# Nanobody mutants against A3DCH1

The target is the protein with UniProt accession A3DCH1: NDLLYERTFDEGLCFPWHTCEDSGGKCDFAVVDVPGEPGNKAFRLTVIDKGQNKWSVQMRHRGITLEQGHTYTVRFTIWSDKSCRVYAKIGQMGEPYTEYWNNNWNPFNLTPGQKLTVEQNFTMNYPTDDTCEFTFHLGGELAAGTPYYVYLDDVSLYDP

The starting nanobody, numbered sequentially rather than by an antibody scheme: QLQLVESGGGLVQPGGSLRLSCEASGFTFSDYNMYWYRQAPGKQRELVAFISSRGSMTYADSVKGRFTISRDNAKNTVYLQMNSLRPEDTAIYYCAKDRSVEWGTEEYWGKGTPVTVSS

Structure prediction before any mutation:
């Protein structure tokens, strides 16, 4: 059972994935064909201005409920045309912004020309929380020289 | 002072159309993404449509093909054109924007404009 409404983008749809800009960050999105992969599409983030903070540029999926005691599998494929970092997390959309999964507070490094596929498990040890989001932060010190693209595909938050 | 003021709601027959407007002030409108949400009685607020600061758009499946979000940066206004309205579209419609806070970004919402679709 997957908690994400949109996972593959292959029909050209991305809802509810969208972007967020904060503190000078600027970005936009589109669903695009993946070169050399007929029928495969990805969510493409354009990073236009990195802004001041890591959260100044985001792509995110809201409307997630994490149930206490459940162990989830987080999976995604992500890549960029520039060397940059991405901070991925699953947590609260608002105060106090508790992060339930965040790769132990470590950003992922993206290398041009290399797709990164991440697969990890985490257990929800907090009370059930229906205010969650899956978000990728790409602003501030995480960014490469703008403008550039970051692509997301095959993203999943699975509850077995 | 930050304000989002929705208008254009009302009573309409099934199959009819309405155009909602949200006039913004107190910030540089062209720099911000804009959202339309709705909340029907007894339900949670749900995202209906999103338009980025650069005009990229996405829609909930329940409204795709019937509703169109747009923006006019010169007028500091975001619109929701609602066609082929159904009774299940009855809700209070809110526009929203992101707002910076110390540790992240929260949403700032207007007061809403009610839409009733009924005979």
């Amino acid at each position: 059972n997957d908690l994400l409404y949109e996972r593959t983008f292959d029909e050209g749809l991305c809802f509810p994935w969208h972007t967020c800009e904060d503190s000078g960050g600027k970005c936009d999105f589109a669903v695009v064909d993946v070169p050399g992969e007929p029928g495969n599409k990805a969510f493409r983030l354009t990073v236009i201005d990195k802004g001041q903070n890591k959260w100044s540029v985001q792509m995110r999926h809201r409307g997630i409920t994490l149930e206490q005691g459940h162990t989830y599998t987080v999976r995604f494929t992500i890549w960029s045309d520039k060397s940059c970092r991405v901070y991925a997390k699953i947590g609260q959309m608002g105060e106090p912004y508790t992060e339930y999964w965040n790769n132990n507070w470590n950003p992922f490094n993206l290398t041009p020309g290399q797709k990164l596929t991440v697969e990890q498990n985490f257990t929800m040890n907090y009370p059930t929380d229906d205010t969650c989001e899956f978000t990728f932060h790409l602003g501030g010190e995480l960014a490469a020289g703008t403008p550039y693209y970051v692509y997301l595909d095959d993203v999943s938050l699975y509850d077995p | 002072q930050l304000q989002l003021v929705e208008s254009g709601g009302g009573l309409v027959q099934p199959g009819g159309s309405l155009r909602l407007s949200c006039e913004a002030s107190g910030f540089t409108f062209s720099d911000y993404n804009m959202y339309w949400y709705r909340q029907a009685p007894g339900k949670q607020r749900e995202l209906v449509a999103f338009i980025s600061s650069r005009g990229s758009m996405t829609y909930a499946d329940s409204v795709k093909g019937r509703f169109t979000i747009s923006r006019d940066n010169a007028k500091n206004t975001v619109y929701l054109q609602m066609n082929s309205l159904r009774p299940e579209d009855t809700a209070i419609y809110y526009c929203a924007k992101d707002r910076s806070v110390e540790w992240g970004t929260e949403e700032y919402w207007g007061k809403g404009t009610p839409v009733t679709v009924s005979s």

All structures and binding changes here are computed predictions, not laboratory measurements.

## Tyr32→Phe

Is predicted binding tighter or looser after Tyr32→Phe in the binder's CDR1? Much looser. Tyr32 has no consistent contact with the target, yet without its hydroxyl the nanobody can no longer be placed with confidence. The contacts do not explain this, though the hydroxyl may help the loop hold its shape. The starting design remains the template, the best design so far and the one on which the next mutant is built.

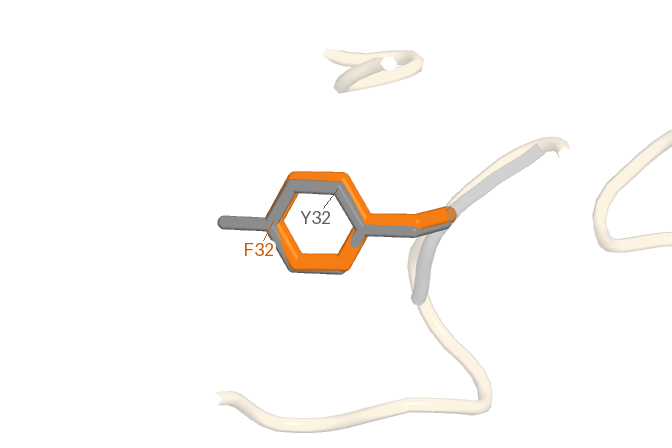
Tyr32→Phe with the two binders overlaid, in the close-up colours of gray for the old side chain, orange for the new and blue for target residues, none of which is near enough to draw here. Here and below, any dashes link polar atoms that lie close in one sampled model; the text goes by what most predictions agree on, which may be fewer bonds.

## Asn33→Leu

Does Asn33→Leu, next along CDR1, leave predicted binding increased, decreased or unchanged? Greatly decreased. Asn33 hydrogen-bonds to the backbone of the target's Thr19, whereas the mutant has no reliable binding mode. Leucine is similar in size but its side chain cannot form hydrogen bonds, which suggests that this spot needs a polar group. The template stays as it is.

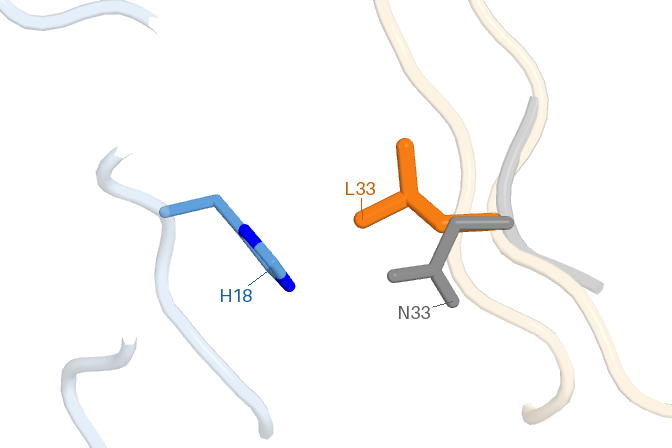
Asn33→Leu with the two binders overlaid, shown with the target's His18.

## Asn33→Gly

Is binding lost with Asn33→Gly? Yes, predicted binding declines. The hydrogen bond to the target's Thr19 backbone disappears, and glycine only grazes the target's Glu21. The binder's Arg54 also loses its salt bridge to Glu21 and its hydrogen bond to the target's Cys27 backbone.

New contacts appear elsewhere, including a salt bridge from the binder's Asp98 to the target's Arg62, but they apparently do not make up for the missing polar side chain. The mutation is set aside.

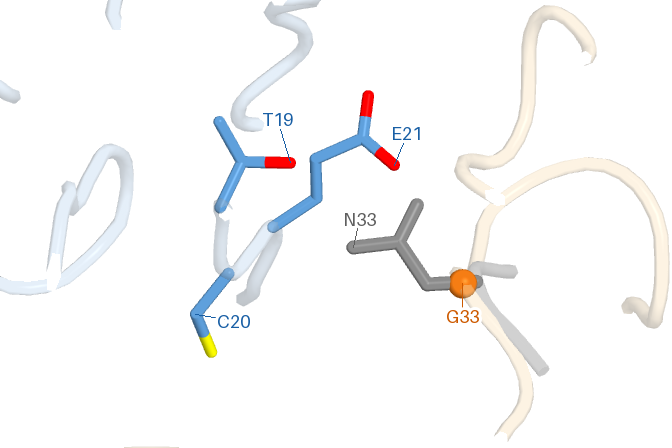
Asn33→Gly beside the target's Thr19, Cys20 and Glu21.

## Asn33→Ser

How would binding shift if the binder took on Asn33→Ser? It is predicted to strengthen. Serine trades the hydrogen bond to the target's Thr19 backbone for one to Glu21, whose carboxylate is a good partner for a hydroxyl. In the binder's CDR3, Ser100 gains a hydrogen bond to the target's Ser23, while Thr105 settles against the target's Asp22 and bonds through its own backbone to the target's Tyr97.

The binder's Arg54 gives up the same contacts as in the glycine mutant, so those losses cannot account for the opposite outcomes. The likelier reading is that position 33 suits a small side chain that can still form a hydrogen bond. This mutant becomes the template.

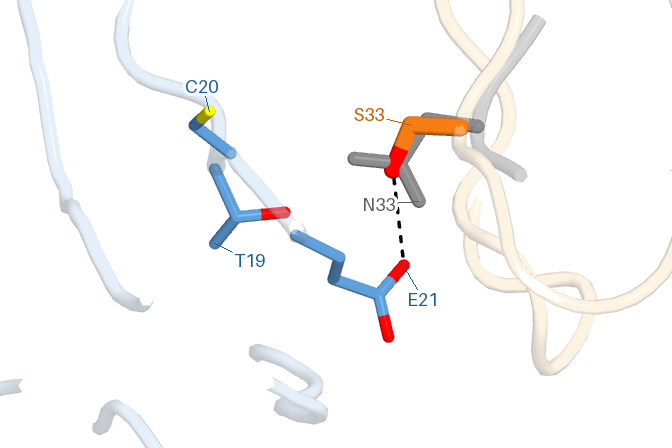
Asn33→Ser with target residues Thr19, Cys20 and Glu21.

## Ser56→Gly

What's the binding outcome of Ser56→Gly in CDR2? A large predicted reduction. Ser56 hydrogen-bonds to the target's Asp28 and rests against its Phe29, and with glycine no convincing complex emerges. Glycine both removes the hydroxyl and makes the backbone more flexible, so either effect could be responsible. The template keeps Ser56.

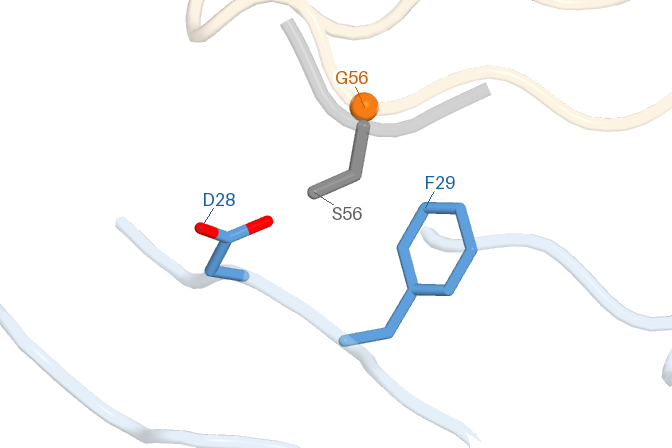
Ser56→Gly next to the target's Asp28 and Phe29.

## Asp31→Asn

Tighter or looser binding after Asp31→Asn in CDR1? Far looser, by the prediction. In the template, Asp31 forms a salt bridge with the target's Lys26, but the mutant's position on the target is uncertain. Asparagine keeps nearly the same shape while dropping the negative charge, so the charge is probably what matters. Asp31 stays.

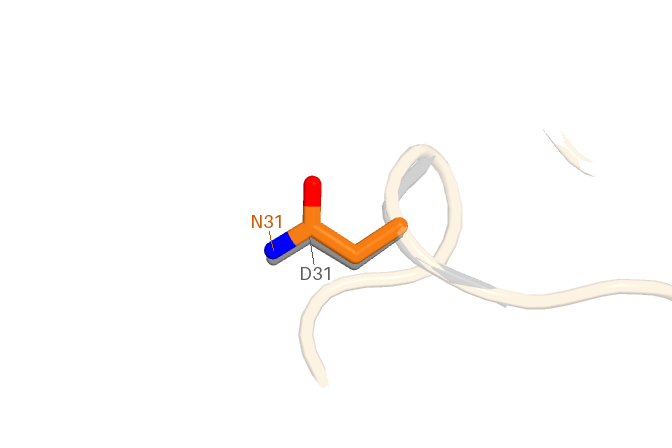
Asp31→Asn with the two binders overlaid and no target residue close enough to draw.

## Tyr32→Arg

Would you class predicted binding after Tyr32→Arg as increased, decreased or unchanged? Sharply decreased. In the current template, Tyr32 only brushes the target's Glu21 and Asp22. A positive charge might seem a good match for those acids, yet the arginine mutant finds no dependable placement.

Such light contacts do not explain the loss. Since phenylalanine also fares badly, tyrosine may support CDR1 in a way that needs both ring and hydroxyl. The template is unchanged.

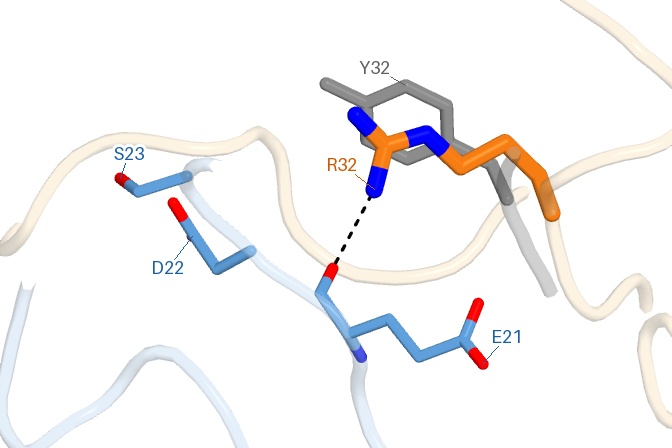
Tyr32→Arg near the target's Glu21, Asp22 and Ser23.

## Glu102→Pro

Is binding lost with Glu102→Pro in CDR3? No, the prediction is a gain. Glu102 makes only glancing contact with the target's Trp55, and proline makes equally little with the target's Tyr97, so direct contacts offer no explanation. Proline may stiffen the loop in a useful shape, or it may help to remove a negative charge near a surface with several acidic residues. Pro102 joins Ser33 in the template.

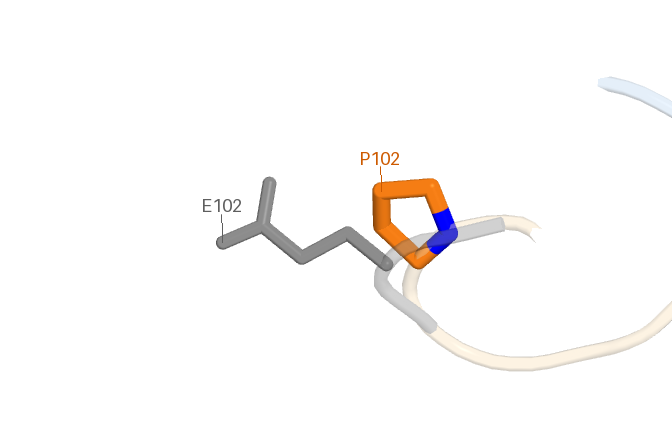
Glu102→Pro, with no target residue near enough to be shown.

## Val101→Lys

How would binding shift with Val101→Lys, also in CDR3? It is expected to weaken greatly. Val101 lies against the ring of the target's Tyr97, while the lysine mutant yields no trustworthy arrangement of the two proteins. A long, flexible, charged side chain is plausibly a poor substitute for a compact, branched one. Lysine is not carried forward.

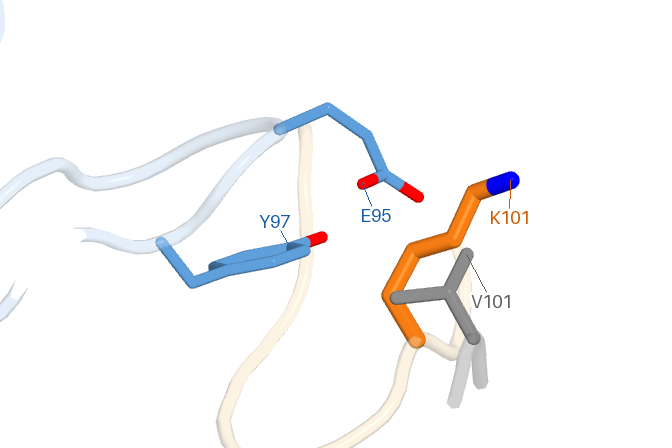
Val101→Lys with the target's Glu95 and Tyr97.

## Val101→Asn

What's the outcome for binding of Val101→Asn? A steep predicted reduction. Valine's packing against the target's Tyr97 again gives way to a complex too uncertain to interpret. Asparagine is short and neutral, so length and charge cannot be the whole story at this position. Both replacements lack valine's branch at the beta carbon, which may matter for the fit or for the loop's shape. The template stands.

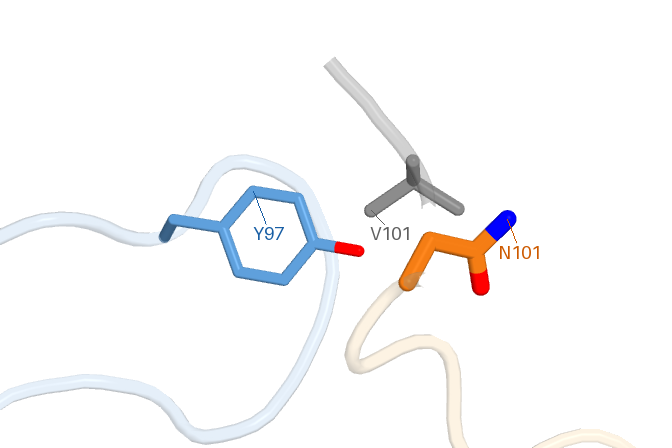
Val101→Asn beside the target's Tyr97.

## Ser53→Asn

Is binding tighter or looser after Ser53→Asn in CDR2? Much looser, as modelled. Ser53 hydrogen-bonds to the target's Glu21 through both its backbone and its side chain, whereas the mutant settles into no clear binding mode. Asparagine is polar too, but its larger amide probably cannot reproduce that close geometry. The template retains serine.

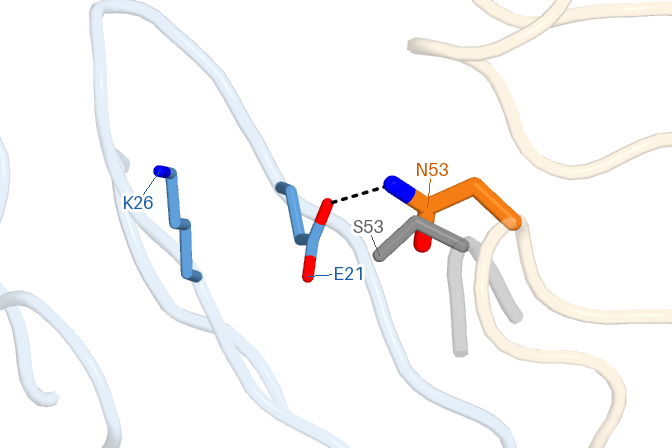
Ser53→Asn with target residues Glu21 and Lys26.

## Val101→Thr

Is predicted binding increased, decreased or unchanged by Val101→Thr? Increased. Where valine simply leans on the target's Tyr97, threonine hydrogen-bonds to it, and the binder's Trp103 gains packing against the same tyrosine.

Threonine keeps valine's beta-branched shape and swaps a methyl group for a hydroxyl. Taken with lysine and asparagine, this suggests that polarity helps here as long as the shape is preserved. Thr101 enters the template alongside Ser33 and Pro102.

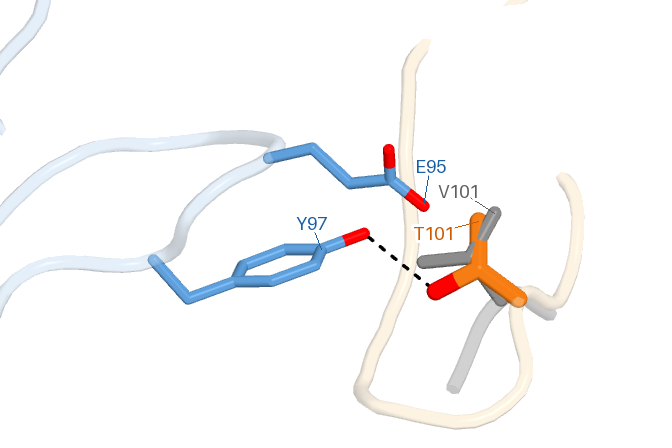
Val101→Thr next to the target's Glu95 and Tyr97.

## Trp103→Phe

Is binding lost with Trp103→Phe in CDR3? No, it is predicted to stay about the same. Tryptophan lies against the target's Glu95 and Tyr97, and the smaller phenylalanine keeps only the contact with Tyr97. Meanwhile, the binder's Arg54 gains a salt bridge to the target's Glu21 and packs against its Lys26.

An aromatic ring on Tyr97 may be enough, or the gains at Arg54 may offset a small loss. With no clear advantage to the mutation, the template keeps Trp103.

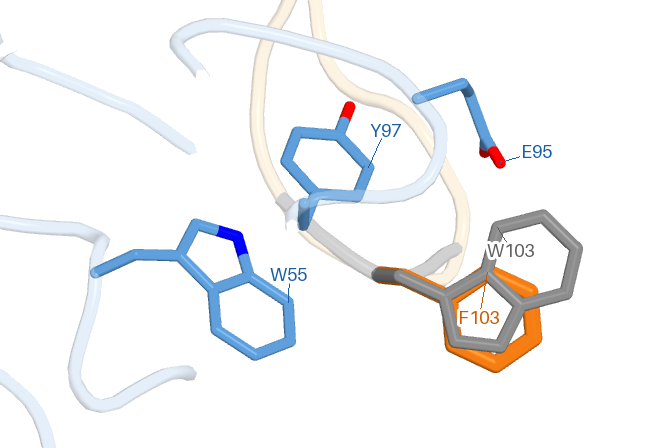
Trp103→Phe among the target's Trp55, Glu95 and Tyr97.

## Ser56→Tyr

How would binding shift if CDR2 took on Ser56→Tyr? It is predicted to weaken severely. Tyrosine still hydrogen-bonds to the target's Asp28 and packs against Asp28 and Phe29, but serine's hydrogen bond to the Phe29 backbone is gone. Other binder residues suffer too: Ser52 loses its bond to Asp28, and both Ser33 and the backbone of Ser53 lose theirs to the target's Glu21.

New contacts, including a salt bridge from the binder's Arg54 to Asp28, do not compensate. The bulky ring probably displaces the closely fitted serines. Since glycine also does poorly, position 56 seems to need a side chain that is both small and polar. The mutation is not kept.

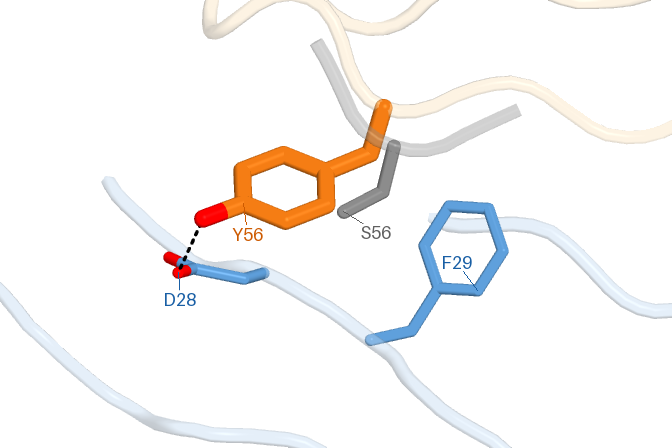
Ser56→Tyr beside the target's Asp28 and Phe29.

## Asn33→Ser, Val101→Thr and Glu102→Pro together

The best design of the series carries these three mutations, and it is predicted to bind far better than the starting nanobody, with a confidently modelled interface.

Its sequence: QLQLVESGGGLVQPGGSLRLSCEASGFTFSDYSMYWYRQAPGKQRELVAFISSRGSMTYADSVKGRFTISRDNAKNTVYLQMNSLRPEDTAIYYCAKDRSTPWGTEEYWGKGTPVTVSS

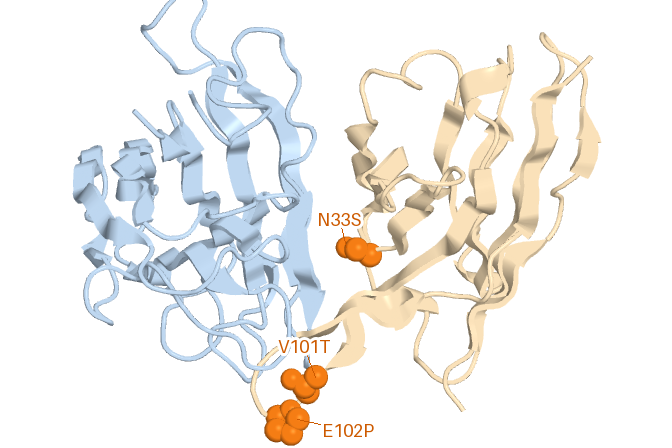
The whole final complex, with the target pale blue, the binder pale orange and the side chains of Ser33, Thr101 and Pro102 as orange spheres.

## What does this target want from a binder?

The predictions favor small hydroxyl side chains facing the target's acidic strand residues: Ser33 and Ser53 at Glu21, Ser52 and Ser56 at Asp28, and Ser100 at Asp22. They also favor a negative charge at binder position 31, opposite the target's Lys26. Around the target's Tyr97, they prefer a beta-branched residue at 101, with threonine ahead of valine, proline over glutamate at 102, and either tryptophan or phenylalanine at 103.

Other modelled contacts are untested by mutation, as are those of Ser52 and Ser100. The binder's Asp98 and Glu107 pair with the target's Arg60 and Arg62, while its Tyr35, Leu47, Phe50 and Ala60 cover the target's aromatic Phe15, His18 and Phe29.

On the binder, the predictions argue against leucine or glycine at 33, asparagine at 31 or 53, glycine or tyrosine at 56, and lysine or asparagine at 101. They also favor keeping Tyr32, even though it hardly meets the target.